# Fitting a minibinder to a tail assembly protein

Let's begin with a tryptophan, the only one in our target, a tail assembly protein. It sits on a mostly helical surface, in the company of a methionine, a leucine, a serine and several positively charged side chains. Against that surface we place a 77-residue minibinder.

Here is the target: MTTNSPVVVTMKDIRACKMCSGGTRDFFRRHNMDWSKFLAEGLPEEQFIATGDAMAMQVVNKARERHGR

And here is the starting binder: SPEERRERRMRRAFRRFVRRLRRLLRENGIPARLEAESEEDPDDGLVLTLIVYKAKGPDVVKEVSPEDFDAAAREIL

In silico complex, binder last:
Amino acid sequence: MTTNSPVVVTMKDIRACKMCSGGTRDFFRRHNMDWSKFLAEGLPEEQFIATGDAMAMQVVNKARERHGR
Amino acid sequence: SPEERRERRMRRAFRRFVRRLRRLLRENGIPARLEAESEEDPDDGLVLTLIVYKAKGPDVVKEVSPEDFDAAAREIL
Repeated sequence: MTTNSPVVVTMKDIRACKMCSGGTRDFFRRHNMDWSKFLAEGLPEEQFIATGDAMAMQVVNKARERHGR
Repeated sequence: SPEERRERRMRRAFRRFVRRLRRLLRENGIPARLEAESEEDPDDGLVLTLIVYKAKGPDVVKEVSPEDFDAAAREIL
């Protein structure tokens, strides 16, 4: 099986989960995730998965759906 | 308080800007959908976030301040 393109989480996925930017901004600060990079280009799903957070997994699932997974 | 009044003025300016930007996109025939949020941040104060979903091209996600509204509009248009 060929490797799939990496799943990249963006603000579109956050908004699809009906989460506000302020709460997400604070989450990134707590987990030392690069907010500026996220706004500009998104972050790989692995960073969200690594947090172990249920909300982060909801967002990853939306990103996977958007990528056809 | 003086800070609360300033923030209310910034929120009003942002709402006016978003309405103006929606109108400009429509007038220029650029299909897009805008989302706008204003939220207090414990470290950075009032943060104004603009999210633009363009039908053609990449989405634009920006944190803006009032002095940057015109530049942001030019980038999006």

The binder meets the target with three strands and nearby loops. Its acidic side chains face the target's K12, R15, R25 and R29, while its nonpolar ones reach M11 and L39, near that tryptophan, W35. Each step changes the running best, and substitutions always refer to the binder. Every structure and binding effect here is inferred by computation, and none has been observed at the bench.

## 1. D43→Q/A72→V

We start with D43→Q/A72→V. The binder's D43, in a loop, forms a salt bridge with the target's R29, while A72, in the second helix, has no lasting contact with the target. Set against the running best, this variant is predicted to bind better, so we keep both substitutions.

Q43 packs against R29, and V72 stays clear of the interface. A longer, neutral side chain may suit a loop already rich in acids, but valine could also be helping the fold, and we can't separate the two.

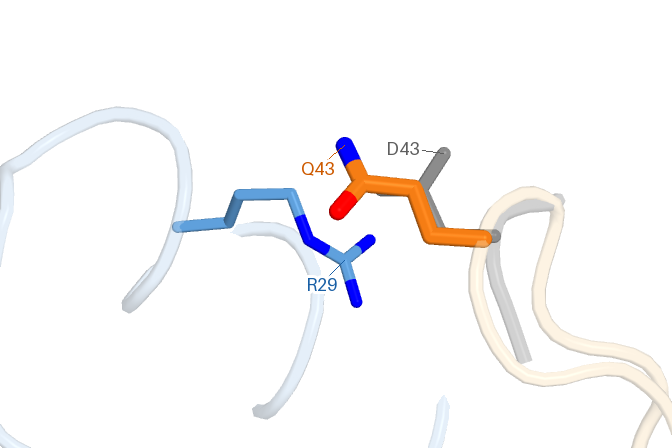
D43→Q beside the target's R29, with the old side chain in gray, the new one in orange and the target in blue. Only one of the repeated predictions is pictured each time, with dashes for its possible hydrogen bonds; the text counts only contacts that most of the models share.

## 2. I51→V/E63→Q

Now take I51→V/E63→Q. On the second strand, I51 lies against the target's M11 and R15. On the third, E63 forms a salt bridge with R25, hydrogen-bonds to W35 and rests on L39. The predicted affinity conferred by this pair trails that of the running best by a long way.

No reliable bound structure emerges. Valine shortens the nonpolar reach and glutamine removes the charge facing R25, and either could be responsible.

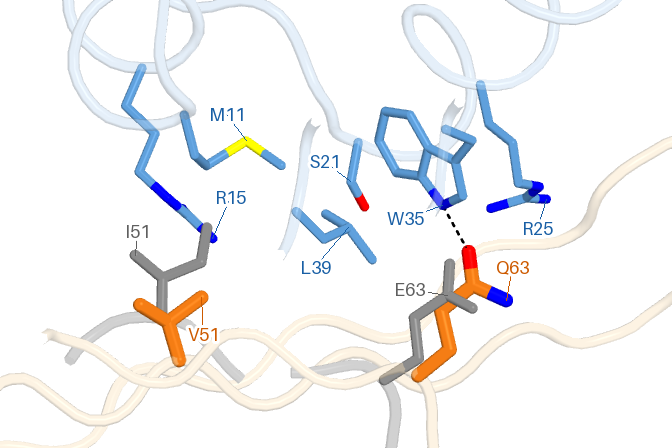
I51→V/E63→Q, with the target's M11, R15, R25, W35 and L39.

## 3. Q43→M/V47→G

Here we have Q43→M/V47→G. The loop's Q43 leans on the target's R29, and V47, on the second strand, leans on R25. As long as this pair is included, the binder is expected to fall far short of the running best.

Its placement on the target becomes uncertain. Glycine leaves no side chain to meet R25 and tends to loosen a strand, which makes it a plausible culprit, though methionine may contribute.

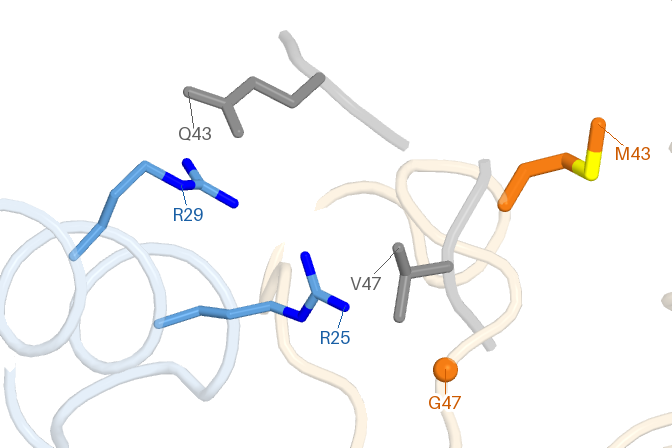
Q43→M/V47→G laid onto the earlier design's pose, near the target's R25 and R29.

## 4. E35→Y

Consider E35→Y. The binder's E35, on the first strand, makes a salt bridge with the target's R15. What this substitution does, basically, is reduce predicted binding, so we stay with glutamate.

Y35 packs against R15 instead. Elsewhere, the binder's E37 loses touch with the target's C20, and its T49 with S21. In this background, the ring apparently doesn't make up for the lost charge pair and the small shifts around it.

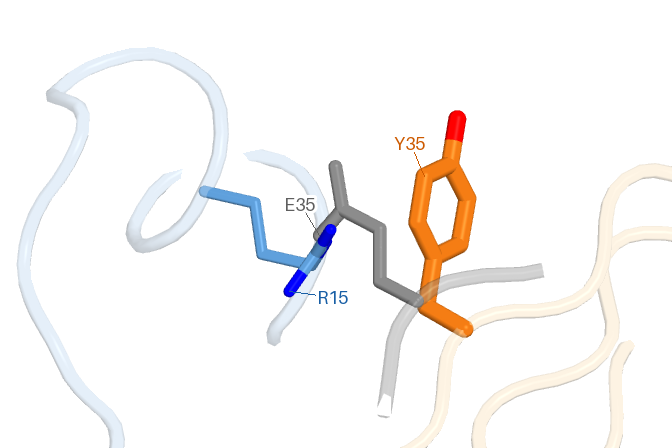
E35→Y next to the target's R15.

## 5. E37→D/D41→N

Staying on the first strand, we try E37→D/D41→N. E37 touches the target's R15, C20 and S21, forming a salt bridge with R15 and hydrogen bonds to both the side chain and backbone of S21. D41 pairs with R25 and R29, though it also lies near the target's like-charged D26. With these substitutions, the modelled binder holds the target far less firmly.

D37 keeps the salt bridge and the side-chain hydrogen bond, but loses the backbone bond and the packing. N41 merely grazes G22 and D26. The binder's E39, Q43 and D44 pick up contacts, seemingly too little to offset shortening one acid and neutralizing another.

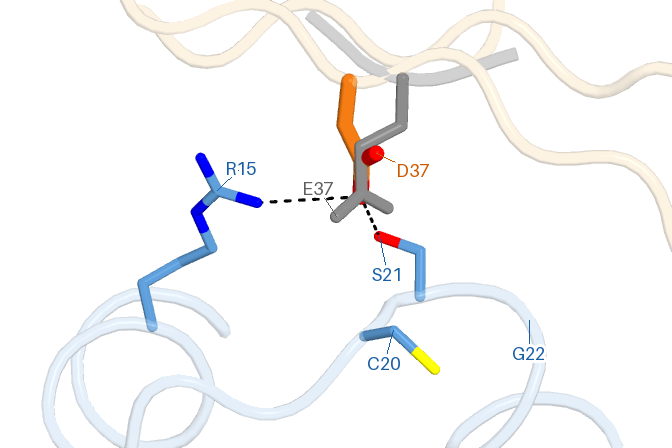
E37→D, with the target's R15, C20, S21 and G22.

## 6. Y53→F

Let's turn to Y53→F. On the second strand, Y53 rests against the target's K12 and R15. When we compare this variant with the running best, its computed binding comes out superior, and F53 is carried forward.

The ring keeps those contacts and now reaches M11 too. Only a hydroxyl has gone, so the likely explanation is that a wholly nonpolar ring settles more comfortably between the methionine and the hydrocarbon stems of lysine and arginine.

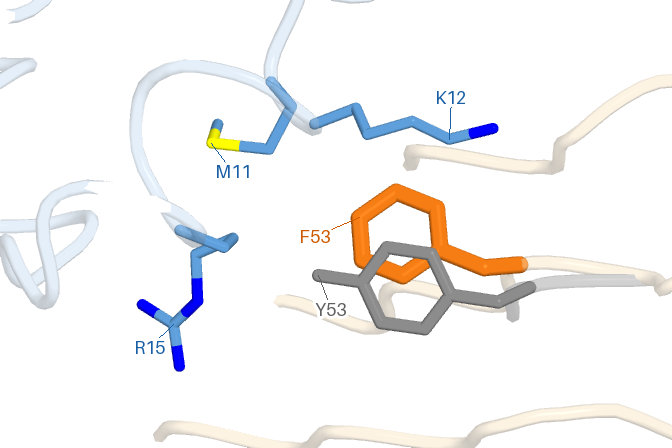
Y53→F among the target's M11, K12 and R15.

## 7. E39→R/E63→L

Now for E39→R/E63→L. The binder's E39, on the first strand, lies over the target's G22, and E63 engages R25, W35 and L39. The affinity expected from this pair is far below that of the running best.

We get no trustworthy complex. Leucine can make neither of E63's polar bonds, and arginine brings positive charge toward an already positive surface. Both are reasonable suspects.

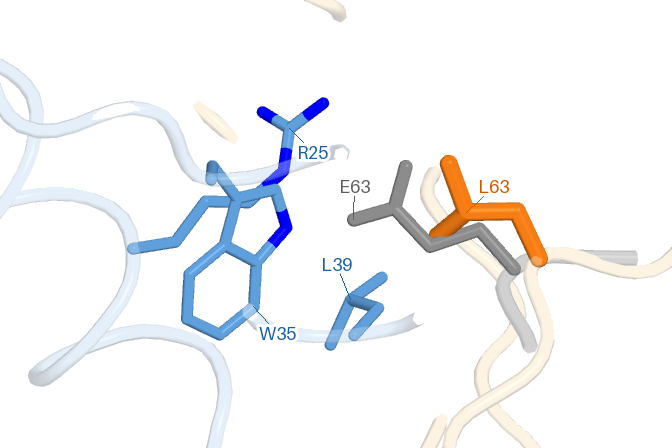
E63→L laid onto the earlier design's pose, facing the target's R25, W35 and L39.

## 8. A73→L

With A73→L we visit the second helix, where A73 makes no persistent contact with the target. With leucine in place, the binder is predicted to track the running best closely.

L73 doesn't engage the target either, which probably explains why it matters so little. We retain alanine.

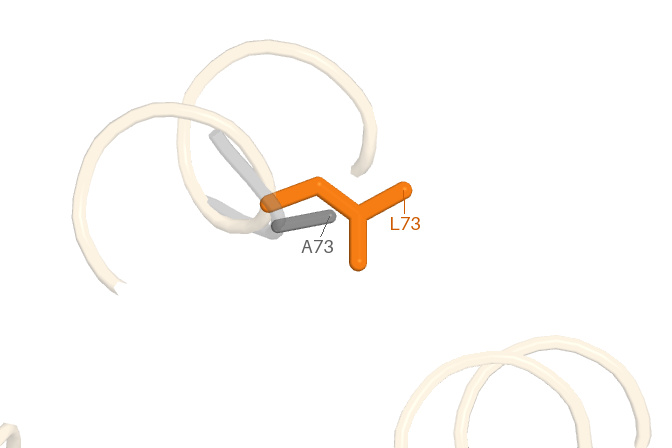
A73→L, with no target residue near enough to draw.

## 9. I51→A/F53→L

Back on the second strand, we make I51→A/F53→L. Both original residues touch the target's M11 and R15, and F53 also touches K12. The effect, basically, is a steep drop in predicted binding.

The variant finds no dependable docking position. Both replacements are nonpolar but smaller, which suggests that this patch needs volume and shape as well as greasiness. We can't say which loss matters more.

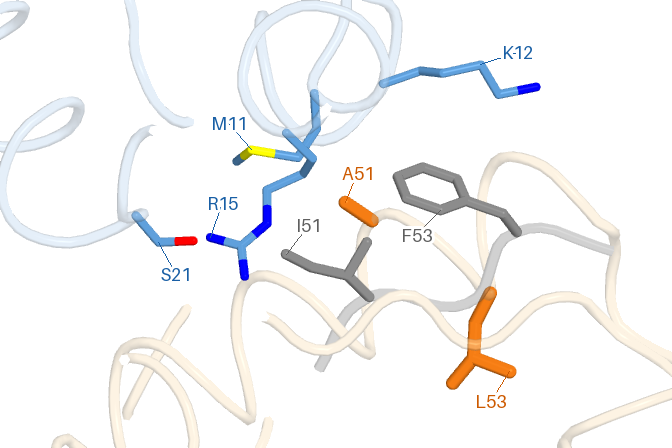
I51→A/F53→L laid onto the earlier design's pose, with the target's M11, K12, R15 and S21.

## 10. P31→E/E35→Y

Look now at P31→E/E35→Y. P31 sits in a loop with no regular target contact, and the binder's E35 has its salt bridge to R15. With this pair, the binder is modelled as holding the target more firmly, and it becomes the running best.

E31 makes no steady contact, and Y35 packs against R15. Remember that this same tyrosine lowered predicted binding in step 4. Two things differ now: E31 and F53. Perhaps E31 restores the overall negative charge or relaxes the loop, or perhaps F53 changes the packing around R15. The contacts don't settle it.

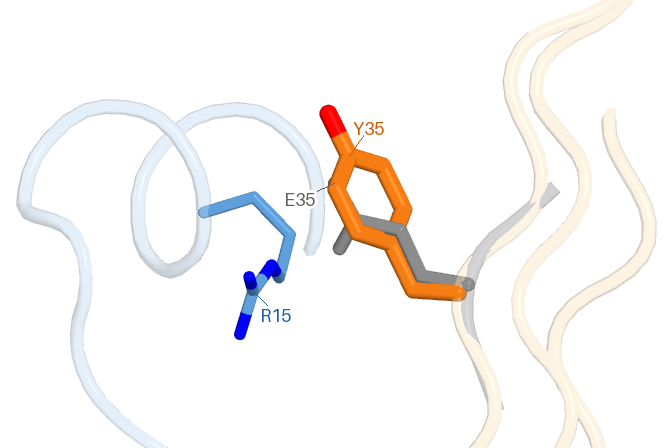
E35→Y alongside the target's R15.

## 11. Y35→R/E37→L

We move to Y35→R/E37→L, on the first strand. Y35 lies against the target's R15, while E37 pairs with that arginine and hydrogen-bonds to S21. Set beside the running best, the variant's predicted binding is greatly inferior.

No convincing bound arrangement appears. The target's R15 would lose an acidic partner and gain a positive neighbour, while S21 would lose its hydrogen bonds to E37, so both changes plausibly hurt.

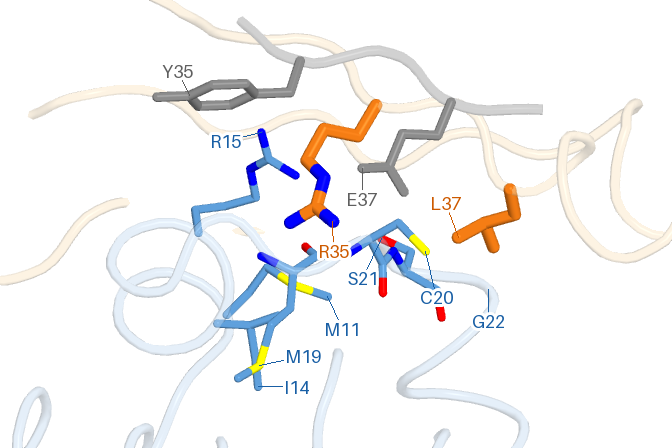
Y35→R/E37→L laid onto the earlier design's pose, around the target's R15, C20 and S21.

## 12. E37→L/F53→Y

Take E37→L/F53→Y. E37 links the target's R15 and S21, and F53 covers M11, K12 and R15. The computed affinity of this combination lags far behind the running best.

L37 hardly reaches R15 or S21, and Y53 touches only K12. The binder's T49 leaves S21, although its E39 moves in to hydrogen-bond there. Step 6 already argues against tyrosine at 53, and losing E37's polar bonds probably adds to the cost.

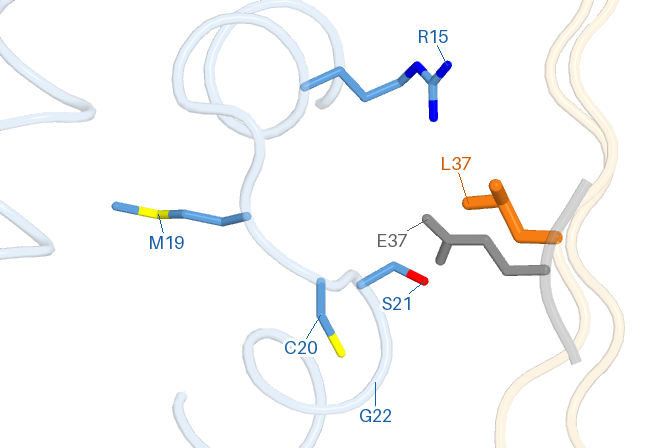
E37→L, with the target's R15, C20, S21 and G22.

## 13. E63→V

Here is E63→V, on the third strand, where glutamate meets the target's R25, W35 and L39. So long as it carries this valine, the binder is expected to underperform the running best badly.

V63 only brushes W35 and L39, the salt bridge and hydrogen bond are gone, and the binder's T49 slips off S21. This time position 63 changes alone, so we can assign the loss to it. Glutamate seems to supply both the reach and the charge this spot needs, consistent with steps 2 and 7.

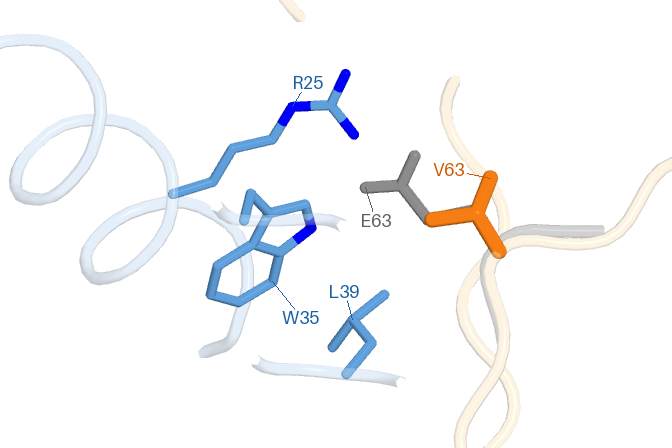
E63→V opposite the target's R25, W35 and L39.

## 14. E37→N/D59→G

Our next pair is E37→N/D59→G. E37 bonds with the target's R15 and S21, and D59, in a loop, forms a salt bridge with K12. What the pair does, in essence, is cut predicted binding sharply.

Neither new residue keeps a stable contact. The binder's T49 loses S21 and its F53 loses R15, while its E39 and P42 find the target's G23 and D26. Removing both acids appears to let the binder shift, though we can't divide the blame.

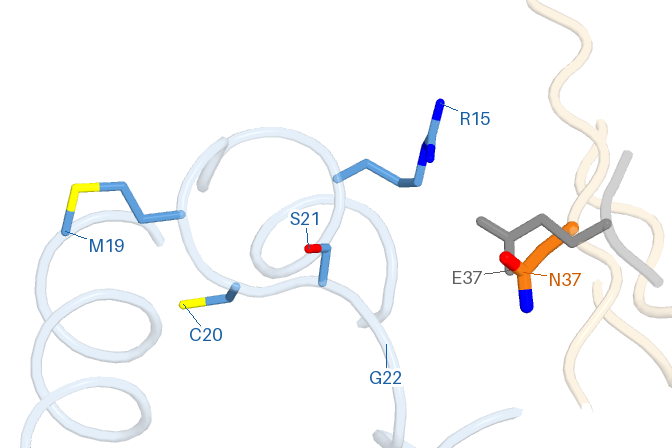
E37→N near the target's R15, C20, S21 and G22.

## 15. Y35→M/F53→Y

Now consider Y35→M/F53→Y. Both original rings touch the target's R15, and F53 extends to M11 and K12. With these substitutions, the binder's predicted hold on the target is much looser.

M35 still packs against R15, but Y53 again contacts only K12. The binder's E37 and T49 stop packing on S21, and its D44 loses a salt bridge to R29. The returning hydroxyl is probably part of the problem, while methionine's share is unknown.

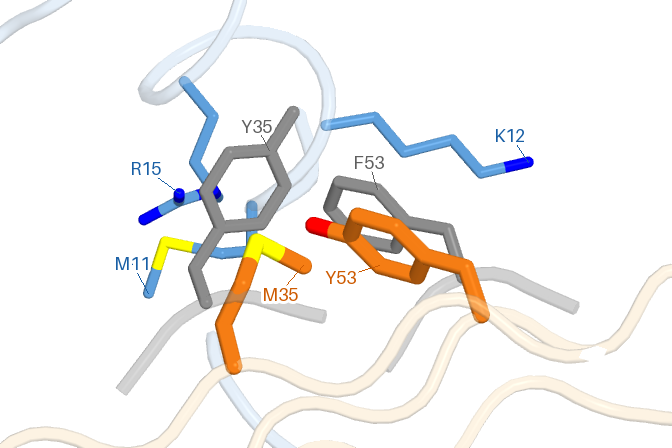
Y35→M/F53→Y, with the target's M11, K12 and R15.

## 16. F53→Q/V61→P

Let's try F53→Q/V61→P. F53 rests on the target's M11, K12 and R15, and V61, on the third strand, touches M11 and L39. Compared with the running best, this variant is computed to bind far worse.

Its position on the target can't be pinned down. Glutamine gives up the nonpolar ring, and proline lacks the backbone hydrogen a strand uses for pairing, so both the packing and the sheet may suffer.

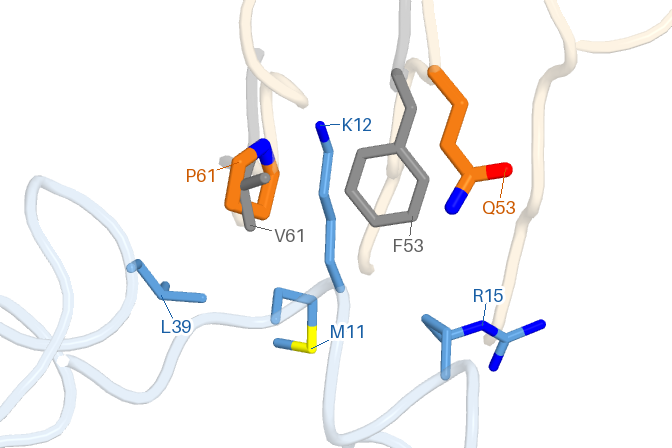
F53→Q/V61→P, with the target's M11, K12, R15 and L39.

## 17. V61→E

Then there is V61→E, replacing the valine that lies against the target's M11 and L39. The predicted affinity it confers falls far below that of the running best.

E61 still touches both residues, so contact alone tells us little. The likely cost is pressing a charge against nonpolar side chains with no salt bridge to compensate. Even on a positive surface, an acid needs a suitable partner.

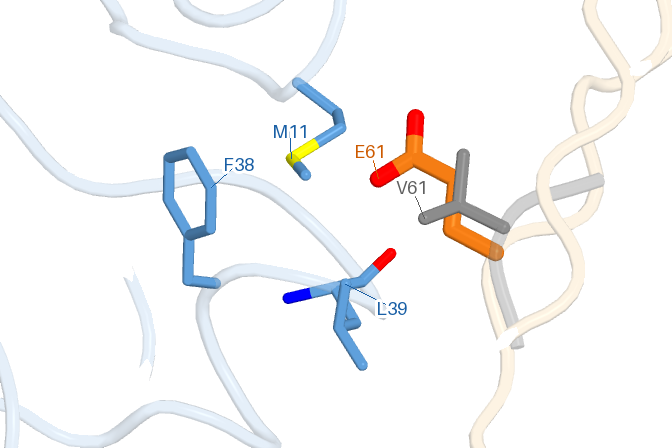
V61→E beside the target's M11, F38 and L39.

## What this target wants

The best design is the one from step 10, carrying P31→E/E35→Y/D43→Q/Y53→F/A72→V. It is predicted to bind far better than the start, with a confidently modelled interface.

Its sequence is: SPEERRERRMRRAFRRFVRRLRRLLRENGIEARLYAESEEDPQDGLVLTLIVFKAKGPDVVKEVSPEDFDAVAREIL

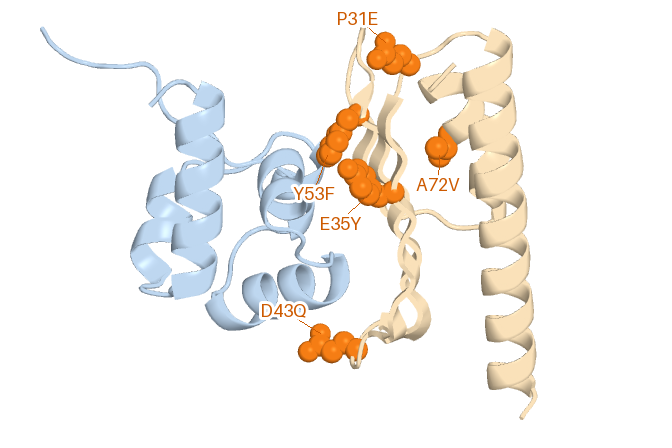
The final complex, with the target in pale blue, the binder in pale orange and side chains that differ from the start as orange spheres.

The predictions favor long acids at two binder positions: E63, reaching the target's R25 and W35, and E37, linking R15 with S21. The evidence is cleaner for E63, since E37 was only ever changed alongside something else. The binder's D41 and D44 pair with R25 and R29, and D59 with K12, though none was tested alone.

Around the target's M11, they favor nonpolar side chains that fill the space: the binder's I51, V61 and F53, where phenylalanine is preferred to tyrosine. V47 and T49 add packing against the target's R25 and S21. Not every salt bridge appears necessary, because the binder's Q43 and Y35 can lie along arginines, though each gain came with a second substitution and Y35 depends on its background.

As for what to avoid, the predictions argue against shortening or neutralizing the binder's E37 and E63, and against shrinking or charging the side chains over the target's M11 and L39. More tentatively, they discourage arginines facing this positive surface, and glycine or proline in the contacting strands.